# Editing a nanobody against a DUF1801 domain-containing protein

The target is a DUF1801 domain-containing protein from Cutibacterium avidum.

Target sequence: MSDLLNETLRTHPNLVLVWKWNMPMLTDHGSFIASWSASAKHLALAFEAATLDAFTERIIDEGYTRSKKMWQVRWDQPVPWPLIDDMLGHAIEAKKDCTTFWAR

Starting nanobody (both chains are numbered sequentially, with no antibody scheme): EVKLVESGGGLVQPGGSLRLSCAASGSDDIWFVMGWYRQTPGKQRDLVADIAYGGYTDYGDSVKGRFTISRDNTKNTVYLQMNSLKPEDTAVYYCYGVTDYLRSYWGQGTQVTVSS

The predicted pose of the binder on its target:
């Protein structure tokens, strides 16, 4: 978990970690971008629906799974940094003019 | 069709109170967060308050201590109790909700006017 968060912040240094509703969230200029979580079996990344919908085919094609609000990487799979970076970049660009925490 | 319907806006004197309600319908999903933003002409929308399904709340600095947010999960309805109203609170108040698919929805807004 912390290694993934540190790498994300290293490659996307304008992202800011905030706590809302007892959950850690990555934001850009006060707007939600992504949230990470971990379990015994997998790493999960939550994105707003528009971002996940745009990348669902690629997530599946690269051998990963999507659930409701997140896609999942099992701990025995490689972390797909090119996919992660592309999804983050997409969400950041889509929300560059957004002035609310959630998309309008 | 998902809808968020605000009610309870209106005209009130300074120092008065209003209670806003917003009912969400048209989705079987859990409403992860529900809340309120407000907007005055020529300005961006500012957070007023929101509340998560589990009861965690967040408030804008200018309303903290005067406004109280609550929700009824069985009715998918969020309430904003606004006390000690000031002319600066005059705005269009927009209900919003985010489902557990992280899909956001916004109401059409309700006008709150605080004036003598």
């Amino acid at each position: 978990m912390s290694d993934l968060l540190n790498e994300t912040l290293r490659t996307h240094p304008n992202l800011v970690l905030v706590w809302k509703w007892n959950m850690p969230m990555l934001t850009d200029h006060g707007s939600f971008i992504a949230s990470w979580s971990a379990s015994a079996k997998h790493l999960a990344l939550a994105f707003e629906a528009a971002t996940l919908d745009a990348f669902t085919e690629r997530i599946i094609d690269e051998g990963y799974t999507r659930s409701k609000k997140m896609w999942q990487v099992r701990w025995d799979q490689p972390v797909p940094w090119p996919l992660i970076d592309d999804m983050l970049g997409h969400a950041i660009e889509a929300k560059k003019d957004c002035t609310t925490f959630w998309a309008r | 069709e998902v809808k968020l319907v605000e009610s309870g806006g209106g005209l009130v004197q300074p120092g008065g109170s209003l209670r806003l309600s917003c009912a969400a319908s048209g989705s079987d999903d859990i409403w992860f967060v529900m809340g309120w933003y407000r907007q005055t002409p020529g300005k961006q929308r500012d957070l007023v308050a929101d509340i998560a399904y589990g009861g965690y709340t967040d408030y804008g600095d200018s309303v903290k201590g005067r406004f109280t947010i609550s929700r009824d999960n069985t009715k998918n309805t969020v309430y904003l109790q606004m006390n000690s109203l000031k002319p600066e609170d005059t705005a269009v108040y927009y209900c919003y909700g985010v489902t557990d698919y992280l899909r956001s929805y916004w109401g059409q807004g309700t006008q709150v006017t605080v004036s003598s």

All structures and binding changes here are predicted by a computational model, not observed in experiments.

## Round 1: Asp100Gly + Tyr101Phe + Arg103Trp

What happens when three polar CDR3 side chains give way to less polar residues?

Prediction: The calculation strongly disfavors the set and cannot place the nanobody reliably. In the starting design, binder Asp100 and Tyr101 rest against target Lys68, with Asp100 forming a salt bridge, while binder Arg103 pairs with target Asp53. Glycine and tryptophan cannot make these charge pairs, but no single edit can be blamed.

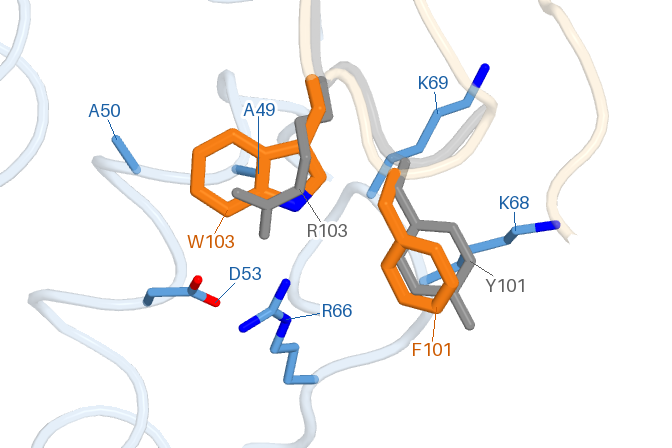
Tyr101Phe and Arg103Trp near target Asp53 and Lys68, with old side chains in gray, new ones in orange and target residues in blue. Throughout, dashed lines are the polar contacts of just the one model drawn; the text counts only contacts that most of the models share.

## Round 2: Arg103Leu + Ser104Thr

How do leucine and threonine fare at the end of CDR3?

Prediction: The predicted effect is negative. Binder Leu103 still touches target Ala49 but has no charge to offer Asp53. Binder Thr104 leans on target Trp102 and lacks serine's hydrogen bond to the backbone of target Ala103. Two polar links disappear together, which does not establish that either is needed.

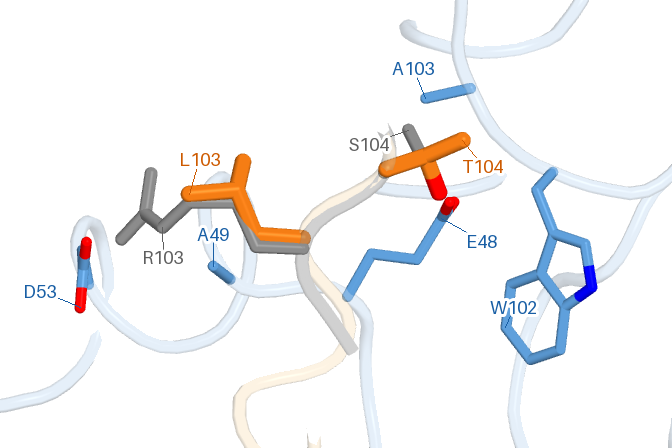
Arg103Leu and Ser104Thr beside target Ala49, Asp53, Trp102 and Ala103.

## Round 3: Asp50Trp + Leu102Ile

What follows from an aromatic ring in CDR2 and a leucine isomer in CDR3?

Prediction: The pair is heavily disfavored, and no dependable complex emerges. Binder Asp50 originally hydrogen-bonds to target Trp21, and binder Leu102 nestles among target Phe32, Phe47, Glu48, Lys69 and Trp102. Tryptophan's bulk or isoleucine's branch near the backbone could each disturb the fit.

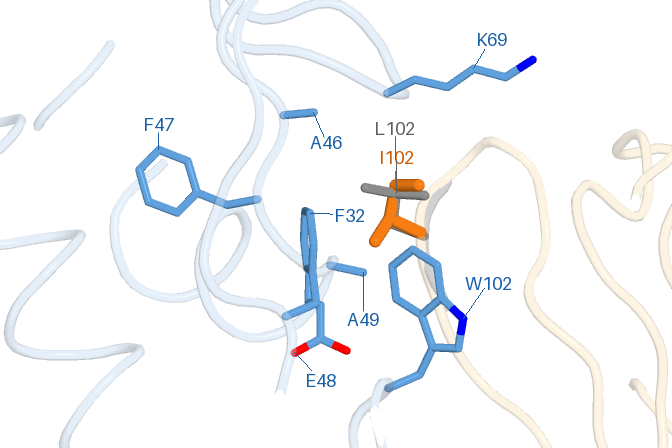
Leu102Ile among target Phe32, Phe47, Lys69 and Trp102.

## Round 4: Asp58Glu

Does the length of this CDR2 acid matter?

Prediction: The predicted effect is essentially neutral. Binder Glu58 forms the same salt bridge with target Lys20 as aspartate does, probably because the flexible lysine accommodates either length. The starting design remains the best design so far.

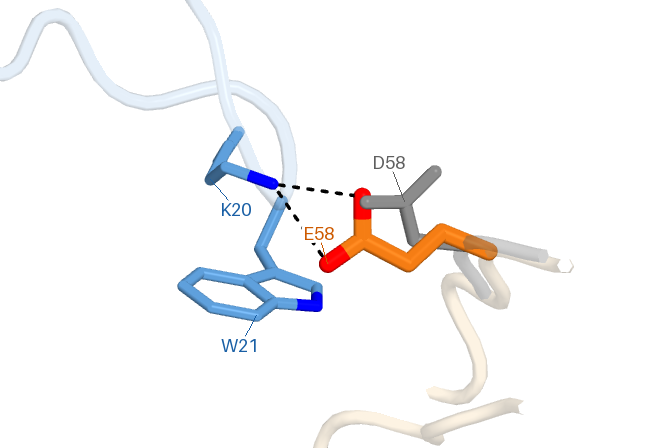
Asp58Glu next to target Lys20 and Trp21.

## Round 5: Ala52Tyr + Tyr56Met + Asp100Asn

How does the interface respond to reshaping CDR2 and neutralizing a CDR3 acid?

Prediction: This combination is disfavored by the calculation. Binder Tyr52 and Met56 keep contact with target Trp21, but the hydrogen bond from position 56 to target Asn22 goes, and binder Asp50 loses its hold on Trp21. Binder Asn100 only grazes target Lys68, which pairs with binder Asp29 instead. The larger Tyr52 may displace Asp50, though the edits cannot be separated.

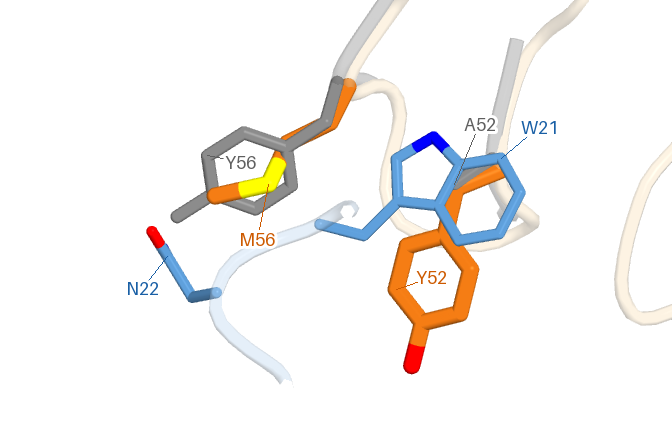
Ala52Tyr and Tyr56Met at target Trp21 and Asn22.

## Round 6: Ser104Phe

What does a phenyl ring do at binder position 104?

Prediction: The effect is strongly negative, leaving the binding arrangement uncertain. Serine lies close enough to hydrogen-bond with the backbone of target Ala103. A large ring probably finds too little room so near the target's main chain.

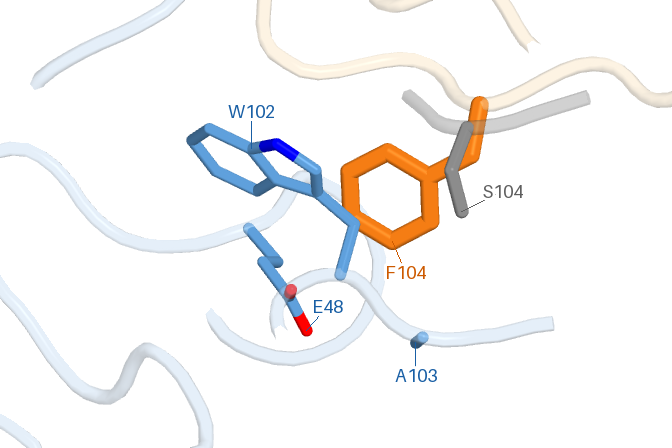
Ser104Phe near target Glu48, Trp102 and Ala103.

## Round 7: Asp50Met + Ala52Trp + Asp58Phe

How does a more hydrophobic CDR2 perform?

Prediction: It is sharply disfavored, with no trustworthy model of the complex. The edits remove binder Asp50's hydrogen bond to target Trp21 and binder Asp58's salt bridge to target Lys20. They also put a large ring where binder Ala52 meets Trp21. Lost polar partners and crowding are both plausible causes.

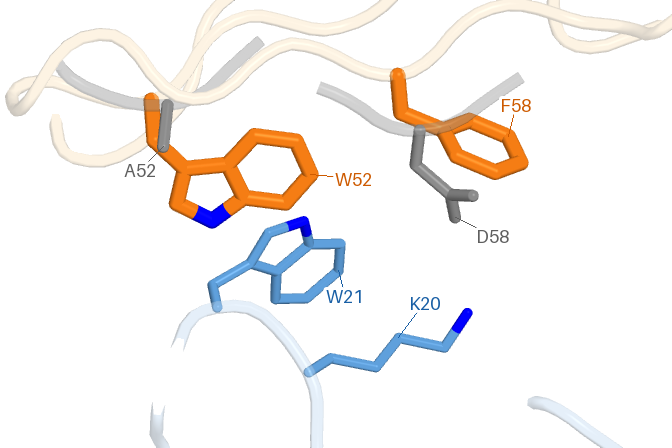
Ala52Trp and Asp58Phe beside target Lys20 and Trp21.

## Round 8: Val98Gly

What is the effect of removing this CDR3 side chain?

Prediction: The predicted effect is large and negative, and the model cannot settle on a binding mode. Binder Val98 sits against the ring of target Trp102. Glycine offers no comparable nonpolar surface and may also loosen the loop.

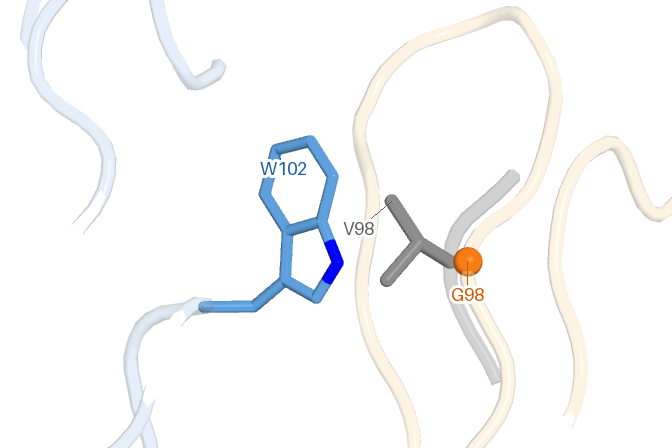
Val98Gly against target Trp102.

## Round 9: Tyr56Ile + Tyr101Arg + Ser104Pro

What comes of replacing two tyrosines and a serine across CDR2 and CDR3?

Prediction: The calculation favors this set, which becomes the best design so far. Binder Ile56 retains contact with target Trp21 and Asn22, and binder Arg101 lies along target Lys68 as tyrosine did. Binder Pro104 fits against target Trp102 and Ala103.

The hydrogen bonds from positions 56 and 104 both vanish, so neither is indispensable. Proline's compact ring may add useful packing and stiffen the loop, but the gain belongs to the three edits together.

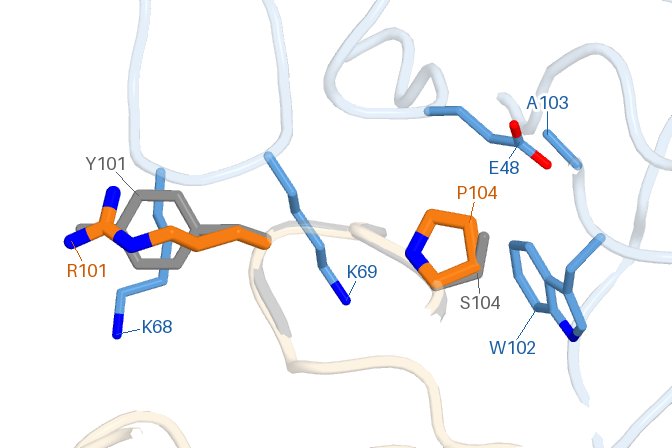
Tyr101Arg and Ser104Pro near target Lys68, Trp102 and Ala103.

## Round 10: Tyr96Ile + Arg103Ala

How do two smaller CDR3 side chains affect the new design?

Prediction: The predicted effect is positive, and both edits are carried forward. Binder Ile96 takes over tyrosine's contact with target Trp102. Binder Ala103 just brushes target Ala49 and gives up the salt bridge to Asp53, although binder Arg101 pairs with that acid in this design.

Elsewhere, binder Asp50 gains a salt bridge to target Lys20, binder Tyr37 loses its hydrogen bond to the backbone of target Phe101, and binder Ile56 leaves target Asn22. The nanobody may be settling differently, but these mixed changes do not clearly explain the gain.

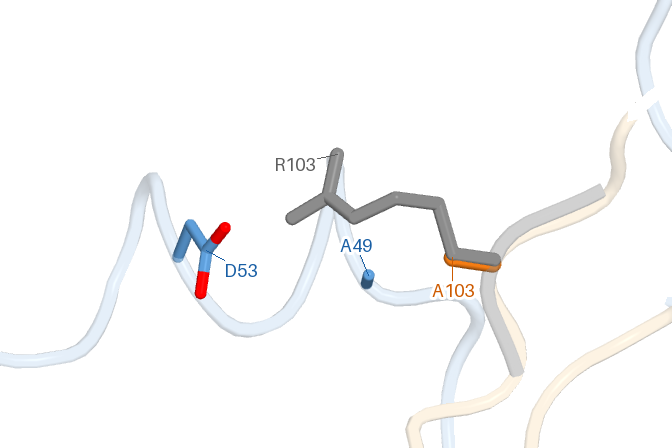
Arg103Ala beside target Ala49 and Asp53.

## Round 11: Leu102Gly

What happens with glycine at binder position 102?

Prediction: This edit is strongly disfavored, and the nanobody can no longer be positioned with confidence. Leucine touches target Phe32, Phe47 and Trp102, while its backbone hydrogen-bonds to that of target Ala49. Glycine could in principle keep the backbone bond, so the likely cost is an emptied aromatic pocket.

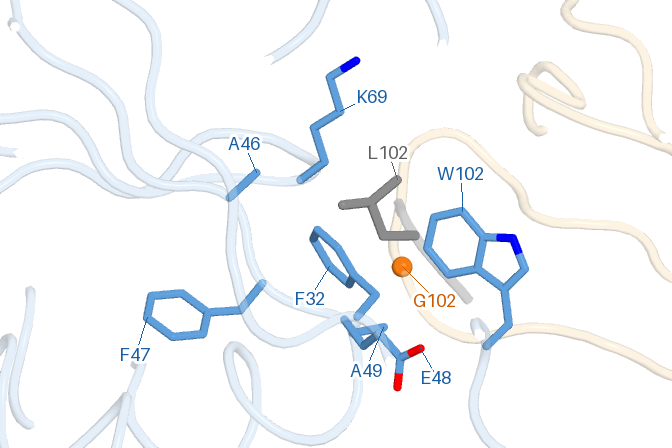
Leu102Gly, laid onto the earlier design's pose, among target Phe32, Phe47 and Trp102.

## Round 12: Ile56Val + Val98Ser + Arg101Ile

How does the design respond to shorter side chains at three contact positions?

Prediction: The effect is very negative, with no credible complex to inspect. The edits trim binder Ile56 at target Trp21, put a hydroxyl against target Trp102, and remove binder Arg101's charge pairing with target Asp53. Given round 8, losing Val98 is a reasonable suspect, though it is not isolated here.

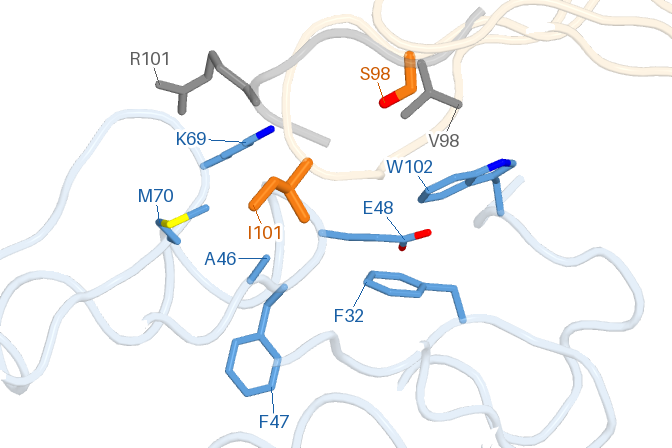
Val98Ser and Arg101Ile, laid onto the earlier design's pose, with target Glu48, Lys69 and Trp102.

## Round 13: Val98Tyr

What does an aromatic side chain do opposite target Trp102?

Prediction: The calculation disfavors it by a wide margin and finds no reliable placement. Aromatic rings can stack, but tyrosine needs much more space than binder Val98. Together with the glycine result, this suggests a site with narrow size limits.

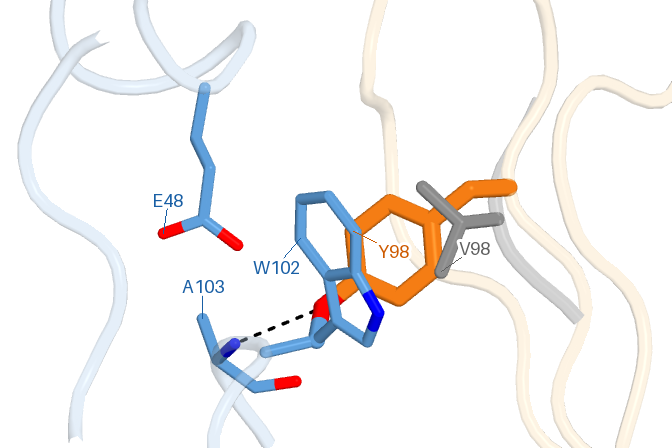
Val98Tyr near target Glu48, Trp102 and Ala103.

## Round 14: Ile56Ser + Pro104Leu

How do serine in CDR2 and leucine in CDR3 fare together?

Prediction: Their predicted effect is strongly negative, and the complex is left unresolved. Serine offers target Trp21 less nonpolar surface than binder Ile56 does. Leucine replaces the compact binder Pro104 at target Trp102 and Ala103, where it may crowd the interface as phenylalanine seems to. Either edit could be responsible.

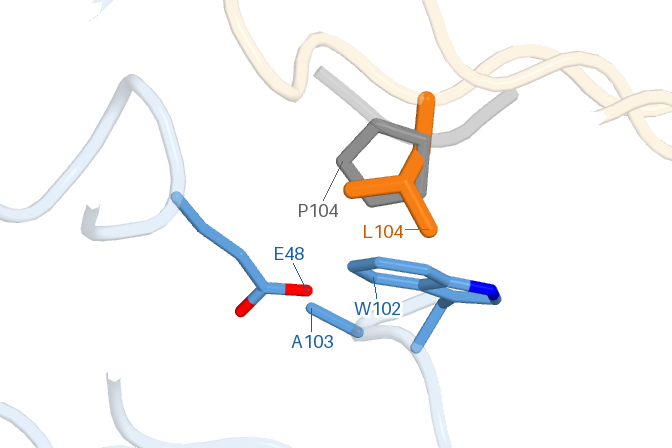
Pro104Leu beside target Trp102 and Ala103.

## Round 15: Leu102Phe

What changes when binder position 102 becomes aromatic?

Prediction: The edit is favored, giving a new best design so far. Binder Phe102 keeps leucine's contacts with target Phe32, Phe47 and Trp102, along with the backbone hydrogen bond to Ala49. It also reaches target Met25, Ala46, Glu48 and Lys69, and binder Val33 now meets target Trp102. The broad ring appears to fill this largely hydrophobic pocket more completely, and as the only edit it earns the credit.

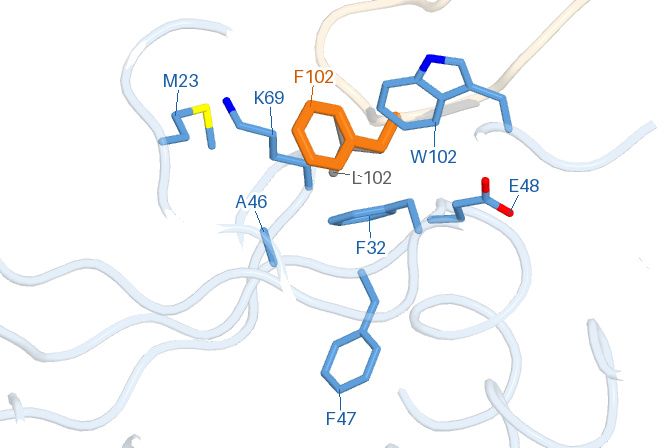
Leu102Phe surrounded by target Phe32, Ala46, Phe47, Lys69 and Trp102.

## Round 16: Val98Thr

What is the result of keeping valine's shape while adding a hydroxyl?

Prediction: The effect is large and negative. Binder Thr98 still touches target Trp102 and even hydrogen-bonds to it, and binder Arg45 gains contact with target Thr100. However, binder Val33 parts from target Trp102, binder Phe102 from target Met25, and binder Asp100 no longer rests against target Lys68. A hydroxyl is costly to remove from water, and the new bond apparently does not repay that cost or the disturbed packing.

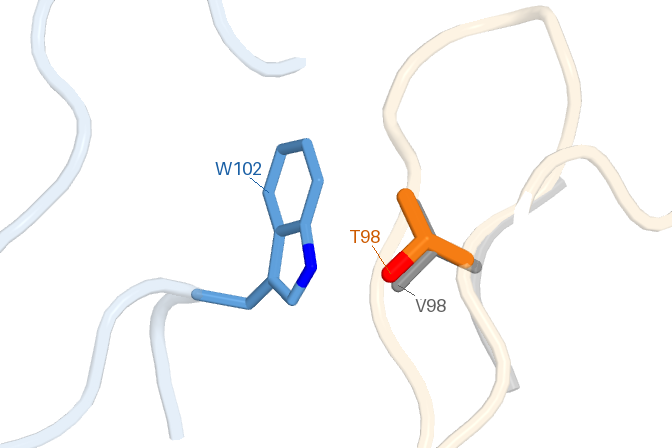
Val98Thr at target Trp102.

## Round 17: Asp50Arg + Val98Ile + Phe102Leu

How does a CDR2 charge reversal combine with two hydrophobic swaps in CDR3?

Prediction: The combination is heavily disfavored and yields no convincing binding mode. Arginine puts a positive charge where binder Asp50 pairs with target Lys20. Isoleucine enlarges the sensitive position 98, and leucine undoes the pocket edit of round 15. All three may contribute.

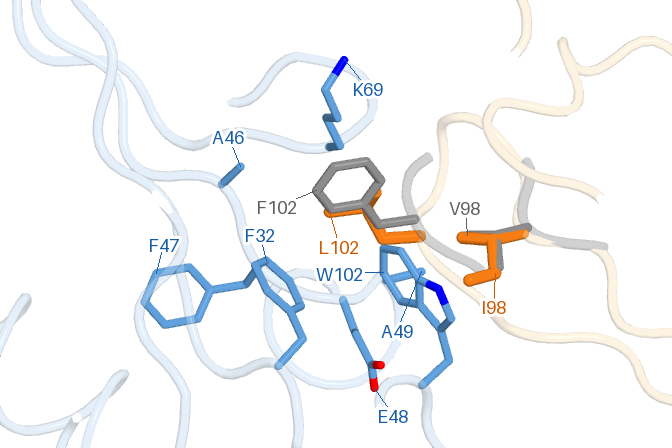
Val98Ile and Phe102Leu, laid onto the earlier design's pose, near target Phe32, Phe47 and Trp102.

## Round 18: Val33Met + Arg101Glu + Pro104Lys

What follows from a longer CDR1 side chain and two charge changes in CDR3?

Prediction: The predicted effect is sharply negative, and the nanobody's position becomes uncertain. Binder Arg101 lies near target Arg66 and Lys68, so glutamate might seem a natural match. Any benefit is hidden in this set, where methionine replaces binder Val33 at target Trp21 and Trp102, and a long, charged lysine replaces binder Pro104.

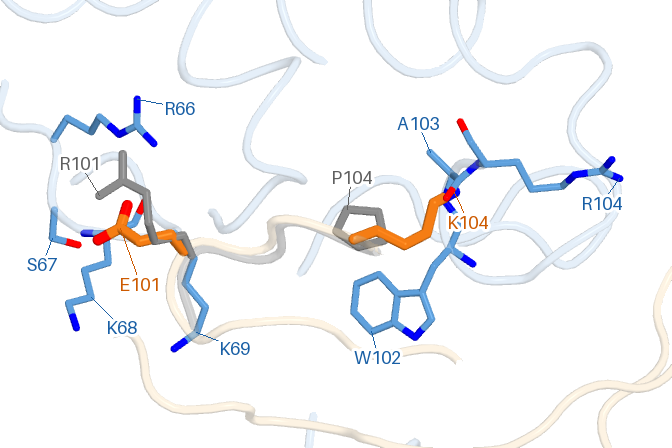
Arg101Glu and Pro104Lys, laid onto the earlier design's pose, near target Arg66, Lys68 and Trp102.

## Round 19: Val98Phe + Arg101Tyr

How do aromatic residues at these two CDR3 positions perform?

Prediction: The calculation strongly disfavors them and offers no firm placement. Tyrosine at binder position 101 contacts target Lys68 in the starting design, so it can fit there. Phenylalanine crowding target Trp102 is the likelier cause, echoing round 13, although neither edit is tested alone.

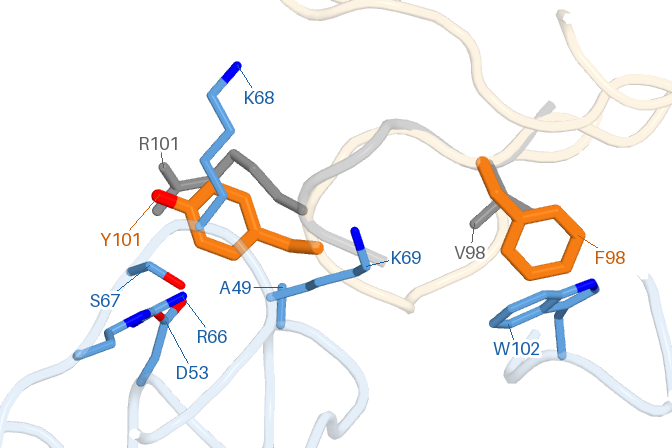
Val98Phe and Arg101Tyr, laid onto the earlier design's pose, with target Arg66, Lys68 and Trp102.

## The final design

The best design overall comes from round 15 and carries Tyr56Ile + Tyr96Ile + Tyr101Arg + Leu102Phe + Arg103Ala + Ser104Pro. The calculation favors it greatly over the start and models its interface with confidence.

Final sequence: EVKLVESGGGLVQPGGSLRLSCAASGSDDIWFVMGWYRQTPGKQRDLVADIAYGGITDYGDSVKGRFTISRDNTKNTVYLQMNSLKPEDTAVYYCIGVTDRFAPYWGQGTQVTVSS

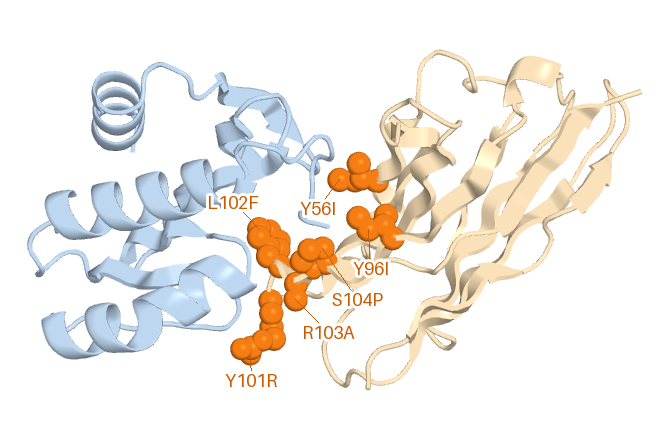
The whole final complex, with the target in pale blue, the binder in pale orange and side chains that differ from the start as orange spheres.

## What this target wants from a binder

The predictions favor close nonpolar packing around the target's Trp102 and Trp21. Binder Phe32, Val33, Ile96, Val98, Phe102 and Pro104 surround Trp102, while binder Phe32, Val33, Ala52 and Ile56 meet Trp21. The clearest preferences are an aromatic ring at binder position 102, filling the pocket by target Phe32 and Phe47, and valine at 98, where smaller, larger and more polar replacements are all disfavored. Position 104 seems to need a compact residue, with proline favored as part of a set.

The favored design also supplies acids for the target's lysines: binder Asp50 and Asp58 for Lys20, and binder Asp29 and Asp100 for Lys68. Glutamate is predicted to serve about equally well at 58, whereas the salt bridge from binder position 103 is dispensable.

The predictions argue against emptying position 102, replacing Val98 or adding bulk at 104. On weaker evidence from combined edits, they also argue against removing the acids at 50, 58 and 100 or enlarging Ala52.